# Shaping a nanobody against a SET domain protein

The nanobody covers a patch of strands and loops on a SET domain-containing protein from Chromatiaceae. This surface mixes aromatic side chains, acidic residues and exposed backbone.

Target sequence: MFDHPQEMHPMTAPDNKPNIGRLRERVAKGPSSLHGQGCFARVAFRAGDFIGTYQGREARRDGTYVLWISSDGKHWIGRSGRNLLRWLNHSNRPNAVFDGFDLYALTDIGIGEEITFDYTAGADHQR

Starting nanobody: EVQLVESGGGLVKPGGSLRLSCAASGFTLSRYYNAWFRQAPGKEREFVSAISVMGSTHYADSVKGRFTISRDNAKNSLYLQMNSLRAEDTAVYYCAAYGNRTLGSFTYYWGQGTLVTVSS

All structures and outcomes here are computed rather than measured, and real binding may differ. Residues are numbered sequentially along each chain. Each variant makes one or more swaps in the incumbent, the best nanobody so far.

## 1. G99S

In CDR3, G99 only grazes target W76 and A121. What does a small side chain do here, in G99S?

The swap is predicted to be harmless but no help, so the incumbent stays. Serine rests against target A121, while contacts with target S71 and T120 disappear elsewhere, perhaps an even trade.

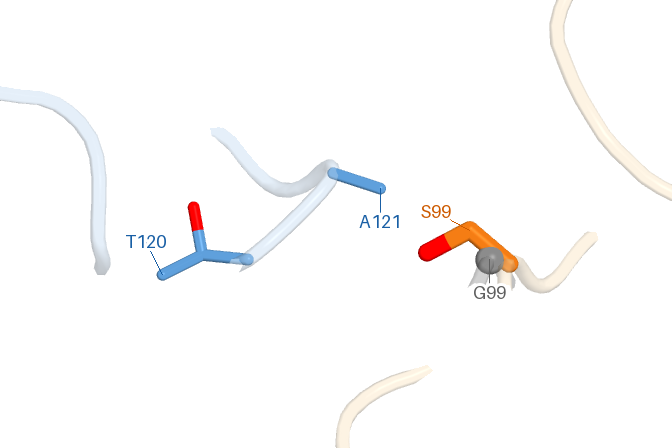
G99S near target T120 and A121, with the old side chain gray, the new one orange and target residues blue. In every panel, a dashed line is a polar contact in that particular model; the text counts only contacts that most of the models share.

## 2. F106L

F106 in CDR3 lies against target W76. Does its ring matter, or can F106L do the same job?

There is no clear predicted gain or loss, and phenylalanine is retained. Leucine also reaches W76, suggesting that this contact does not require two aromatic rings.

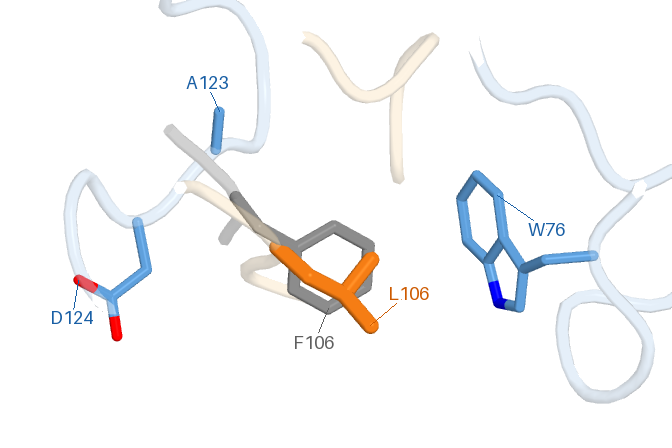
F106L with target W76, A123 and D124.

## 3. T102R

T102 in CDR3 touches target F117 and Y119 and hydrogen-bonds to the latter's backbone. How does the much longer, charged side chain of T102R fare?

It is predicted to stabilize the complex, and this variant becomes the incumbent. Arginine keeps both aromatic neighbors, adds target Y65 and pairs backbones with Y119. It also hydrogen-bonds to the backbone of target T64, R86 and L88. Its long stem probably suits the aromatic surroundings while its tip reaches carbonyls beyond the range of threonine.

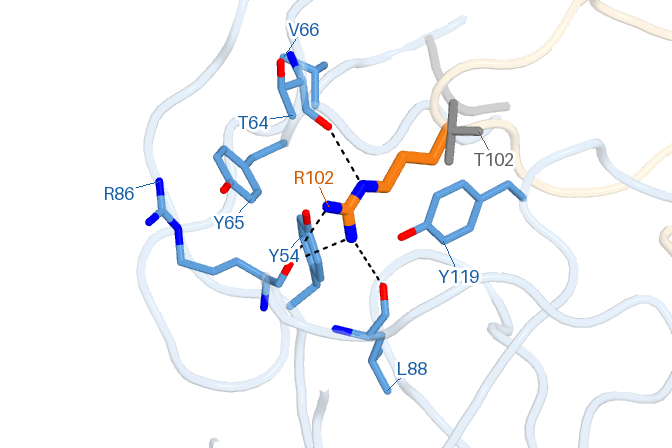
T102R among target Y54, T64, Y65, V66, R86, L88 and Y119.

## 4. H58F

H58 in CDR2 leans on target S71. What follows when H58F makes the ring nonpolar?

The change is computed to be about neutral and is not kept. Phenylalanine meets the same serine, so histidine's polar atoms seem to add little.

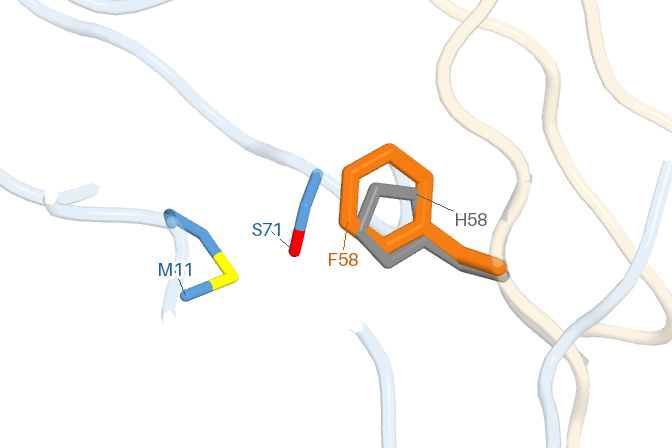
H58F beside target M11 and S71.

## 5. S52R, N100P, R101H and F106V

In CDR2, S52 hydrogen-bonds to target D99. In CDR3, N100 touches target I69 and F98 and bonds to the backbone of target G100. Binder R101 forms a salt bridge with target D62 and both rests on and pairs backbones with target W68, while binder F106 touches target W76. What comes of combining S52R, N100P, R101H and F106V?

The result is a predicted gain, and all four are carried forward. R52 forms a salt bridge with target D99, P100 stays against I69 and F98, and V106 still meets W76. H101 gives up the D62 bridge but keeps the W68 contacts and adds target W76 and T120. Charge pairing, ring packing and a loop stiffened by proline could each contribute.

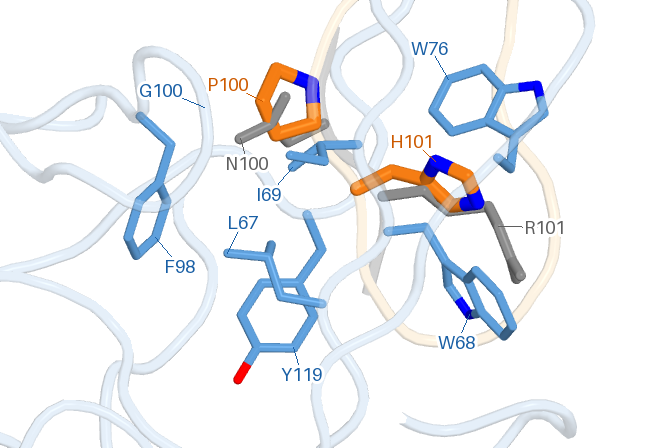
N100P and R101H near target W68, I69, W76 and F98.

## 6. S105G

S105 in CDR3 has no lasting contact with the target. Does removing its side chain with S105G make a difference?

Predicted stability hardly moves, and the incumbent stands. Glycine makes no steady contact either, as fits a position with little role in the interface.

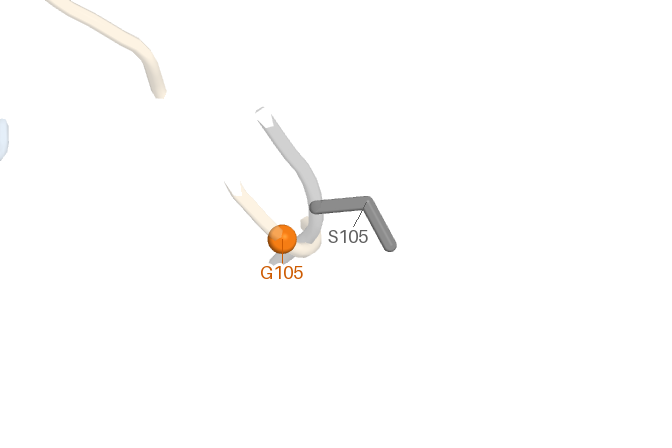
S105G, with no target residue close enough to draw.

## 7. H101G, R102L, V106P and T107K

Binder H101 touches target W68, W76 and T120, and R102 reaches past target aromatics to bond with backbone. Binder V106 meets W76, and T107 pairs backbones with target A123. How does CDR3 respond to H101G, R102L, V106P and T107K together?

They are predicted to destabilize the complex greatly and are discarded. G101 retains only its backbone pairing, and L102 keeps the aromatic neighbors without arginine's hydrogen bonds. P106 still meets W76, while K107 lies along target G122 to D124. The losses at 101 and 102 are plausible causes, though this variant cannot separate them.

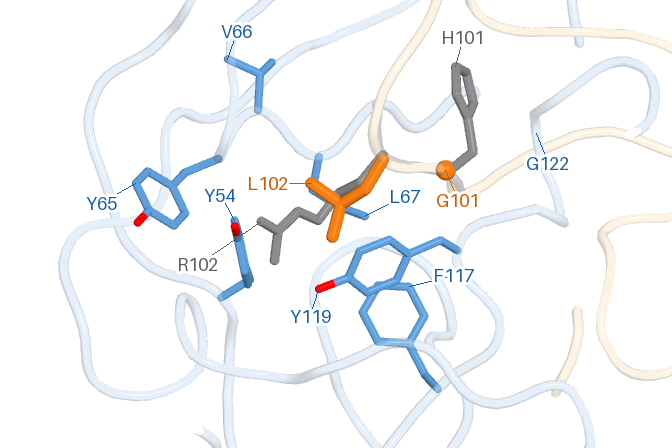
R102L and H101G near target Y65, V66, L67, F117 and Y119.

## 8. H101G and L103G

Binder L103 rests on target T64 and Y119, and H101 on target W68, W76 and T120. With R102 left in place, what do H101G and L103G do?

The pair brings a large predicted loss and is dropped. G101 holds only the backbone link to W68, and G103 merely brushes target V66. Lost packing or a more flexible loop could be responsible, through either swap.

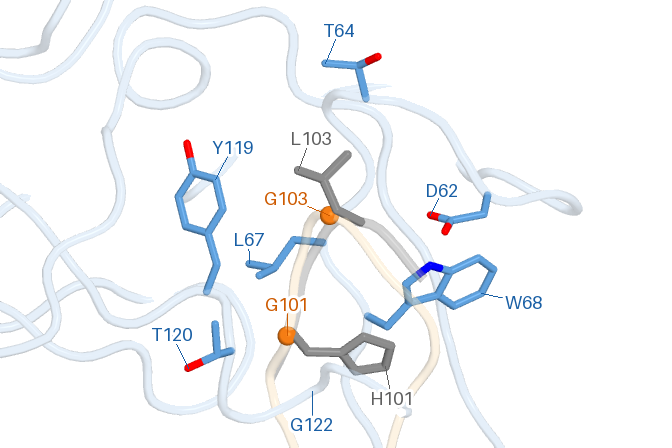
H101G and L103G near target D62, T64, W68, Y119 and T120.

## 9. H101G

What happens with H101G alone, which removes the ring lying against target W68, W76 and T120?

This is computed to be strongly unfavorable, so histidine stays. The backbone bond to W68 survives, but the packing at this position vanishes. The ring probably anchors the loop, and glycine may also loosen it. This swap could by itself account for the previous two results.

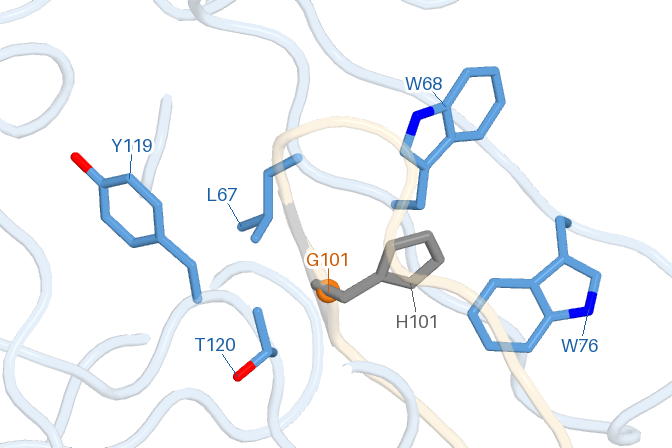
H101G with target L67, W68, W76, Y119 and T120.

## 10. T107S

Binder T107 pairs backbones with target A123. Does it matter if T107S trims away a methyl group?

The swap is predicted to be harmless, with no benefit that would displace the incumbent. Serine loses the pairing and only skims target G122 and D124, so that bond appears dispensable.

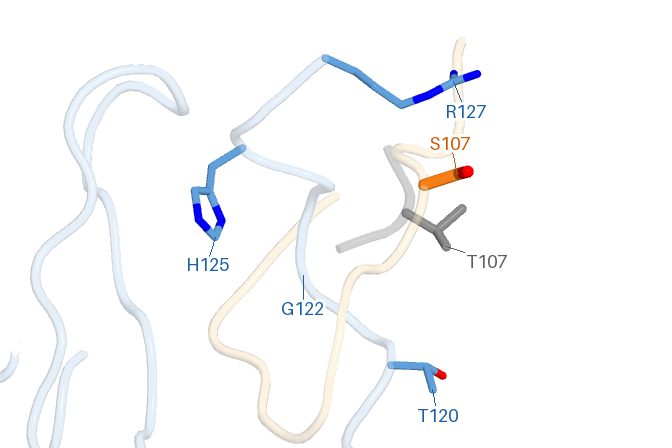
T107S near target T120, G122, H125 and R127.

## 11. T28I, L103G and V106P

T28 in CDR1 has no steady target partner, binder L103 touches target T64 and Y119, and binder V106 touches target W76. Where do T28I, L103G and V106P lead?

Together they are computed to be favorable, giving a new incumbent. I28 still has no partner, G103 makes only glancing contacts, and P106 keeps W76. Elsewhere, binder R52 and R102 gain hydrogen bonds to target S71 and Y54, respectively. Glycine and proline may help CDR3 settle into a better shape, but no single swap can take the credit.

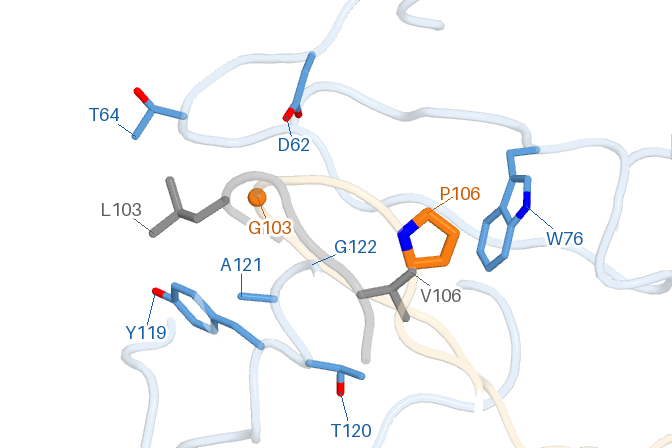
L103G and V106P near target D62, T64, W76 and Y119.

## 12. R52N, M54N and Y98T

In CDR2, R52 bonds to target S71 and D99, and M54 lies on target D99 and Y104. In CDR3, Y98 sits against target S70, G73 and W76 and hydrogen-bonds to that loop's backbone. What of the smaller polar residues in R52N, M54N and Y98T?

They are predicted to be very harmful and are rejected. The nanobody cannot be placed reliably, so there are no new contacts to explain the result. Shortening side chains at two separate patches may remove too much support.

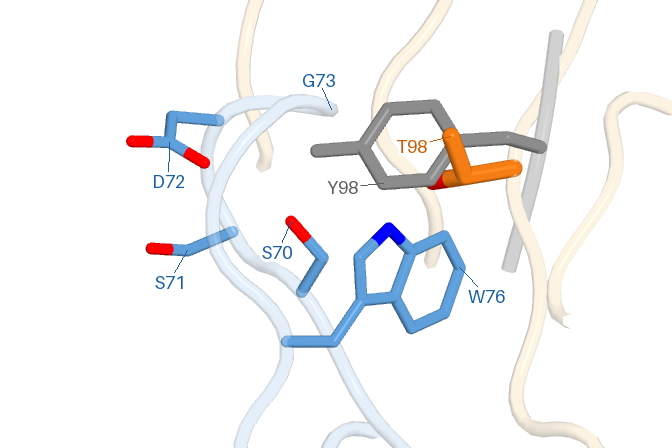
Y98T with target S70, S71, D72, G73 and W76.

## 13. R31F, R52Q and V53H

R31 in CDR1 touches target L106. Binder R52 has its salt bridge to target D99, while V53 touches target V97 and bonds to D99 through its own backbone. How do R31F, R52Q and V53H compare?

The predicted loss is large, and the incumbent remains. F31 and H53 still meet L106 and V97, but Q52 scarcely reaches D99, and the backbone bond from 53 is gone. A weaker hold on this aspartate is a likely cause, although the swaps are not tested separately.

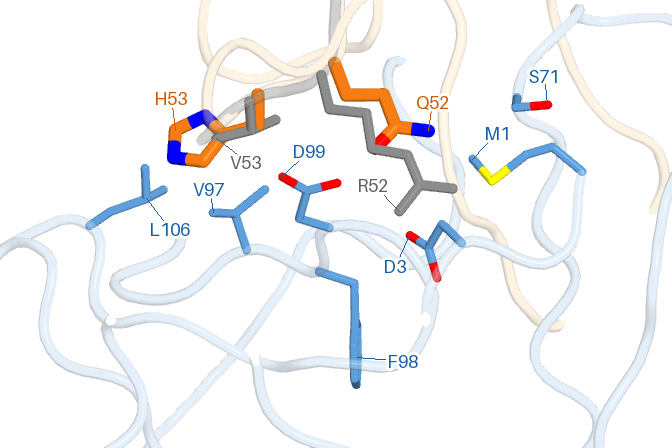
R52Q and V53H near target S71, V97, F98 and D99.

## 14. Y98T, R102I and S105N

Binder Y98 sits against the target loop from S70 to W76, R102 bonds to target Y54, T64, R86 and Y119, and S105 has no steady partner. What is the effect of Y98T, R102I and S105N?

This variant is predicted to destabilize the complex severely and is set aside. T98 hardly meets the loop, I102 keeps some packing and its backbone pairing but has no side-chain hydrogen bonds, and N105 remains free. The nanobody shifts, and its framework loses target G73 and K74. Shrinking both 98 and 102 probably removes anchors that set its position.

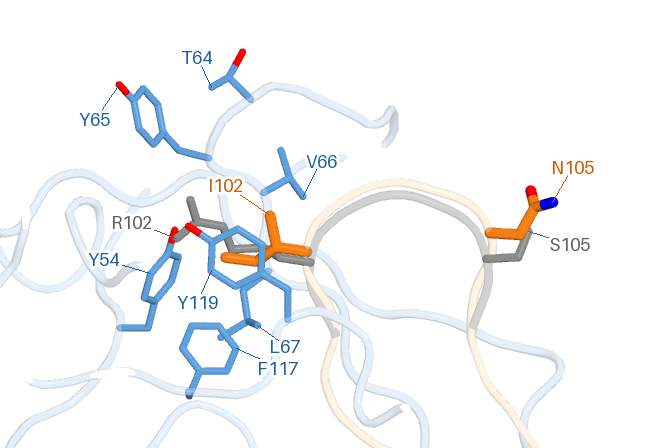
R102I and S105N with target Y54, T64, L67, F117 and Y119.

## 15. H101G

The incumbent's CDR3 now carries G103 and P106, and its H101 still touches target W68, W76 and T120. Does H101G behave differently in this setting?

Again it is computed to be strongly unfavorable and is not adopted. Glycine keeps just the backbone bond to W68. The same result in two versions of the loop supports the idea that this bond alone is not enough.

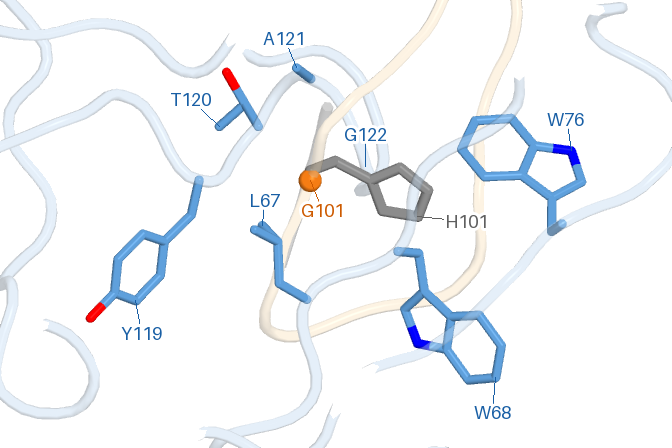
H101G near target L67, W68, W76 and T120.

## 16. Y98F and G99A

Binder Y98 hydrogen-bonds to the backbone of target S70, S71 and G73 and rests on target W76, which binder G99 only grazes. What happens when Y98F removes the hydroxyl and G99A adds a methyl?

The pair is predicted to be helpful and enters the incumbent. Binder F98 loses those hydrogen bonds yet lies against target S70, D72, G73 and W76, while A99 lightly brushes target W76 and T120. The ring seems to matter more than the hydroxyl, whose bonds may barely repay the cost of leaving water. Alanine may also steady the loop, so the gain could come from either swap.

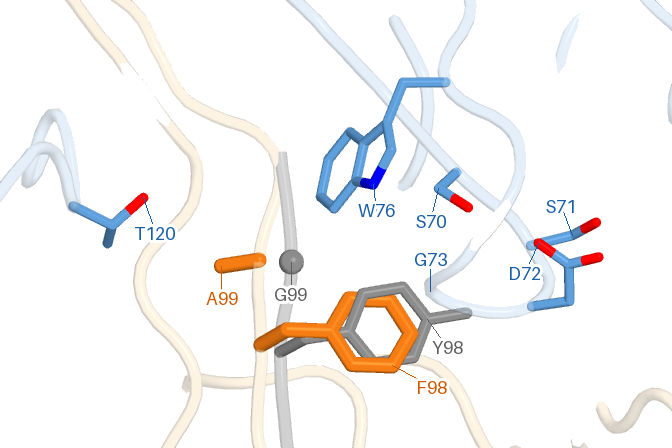
Y98F and G99A with target S70, S71, D72, G73, W76 and T120.

## 17. H101V, G103M, G104S and S105Y

Binder H101 rests on target W68, W76 and T120. Binder G103 and G104 skim target D62 and A121, and S105 skims target T120 to G122. How does the loop take H101V, G103M, G104S and S105Y?

The outcome is a large predicted loss, leaving the incumbent in place. No dependable bound arrangement emerges, so contacts cannot tell us why. Losing the histidine ring, adding bulk and restricting a glycine-rich turn are all possible causes.

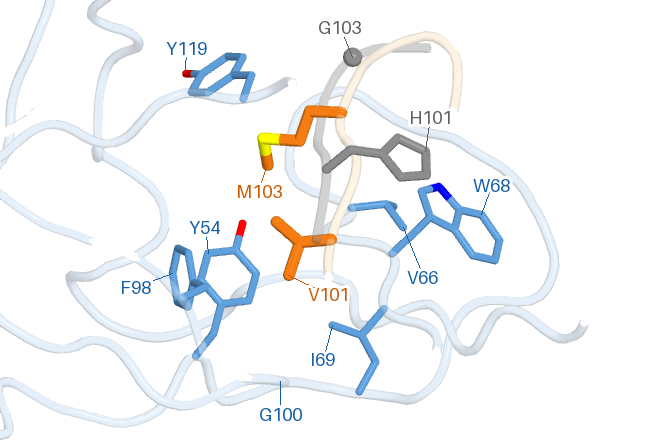
H101V and G103M near target V66, W68, I69 and Y119.

## What this target wants from a binder

The best design is the variant from trial 16, a large predicted gain over the start. It carries T28I, S52R, Y98F, G99A, N100P, R101H, T102R, L103G and F106P.

Final nanobody: EVQLVESGGGLVKPGGSLRLSCAASGFILSRYYNAWFRQAPGKEREFVSAIRVMGSTHYADSVKGRFTISRDNAKNSLYLQMNSLRAEDTAVYYCAAFAPHRGGSPTYYWGQGTLVTVSS

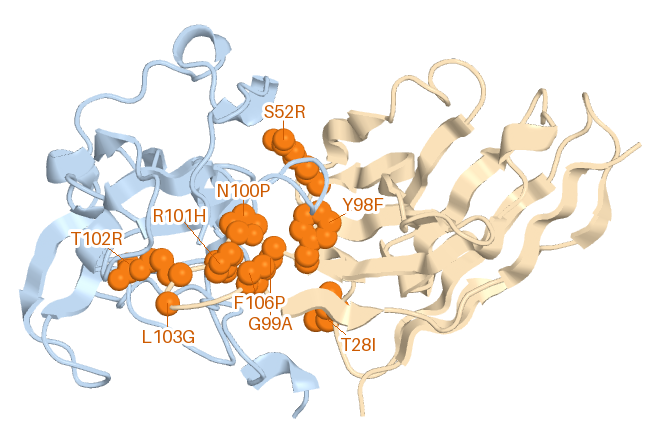
The final complex, with the target pale blue, the binder pale orange and side chains that differ from the start as orange spheres.

The predictions favor an interface carried mainly by CDR3. The clearest evidence, from single swaps, supports arginine at binder 102, reaching past target Y65, F117 and Y119 to backbone carbonyls, and a packing side chain such as histidine at 101, against target W68 and W76.

Combined swaps suggest an aromatic ring at binder 98, with no need for a hydroxyl, against the target loop from S70 to W76. They also favor surrounding target D99 with binder R52 and the backbones of V53 and M54. Prolines at binder 100 and 106 and glycine at 103 accompany predicted gains, possibly by shaping the loop, and several nonpolar residues at 106 can meet target W76. The modest single swaps at binder 58, 105 and 107 change little.

The predictions argue most directly against glycine at binder 101. They also disfavor combinations that shorten R52 or R102, remove the ring at 98, or replace H101 while adding bulk at 103 to 105.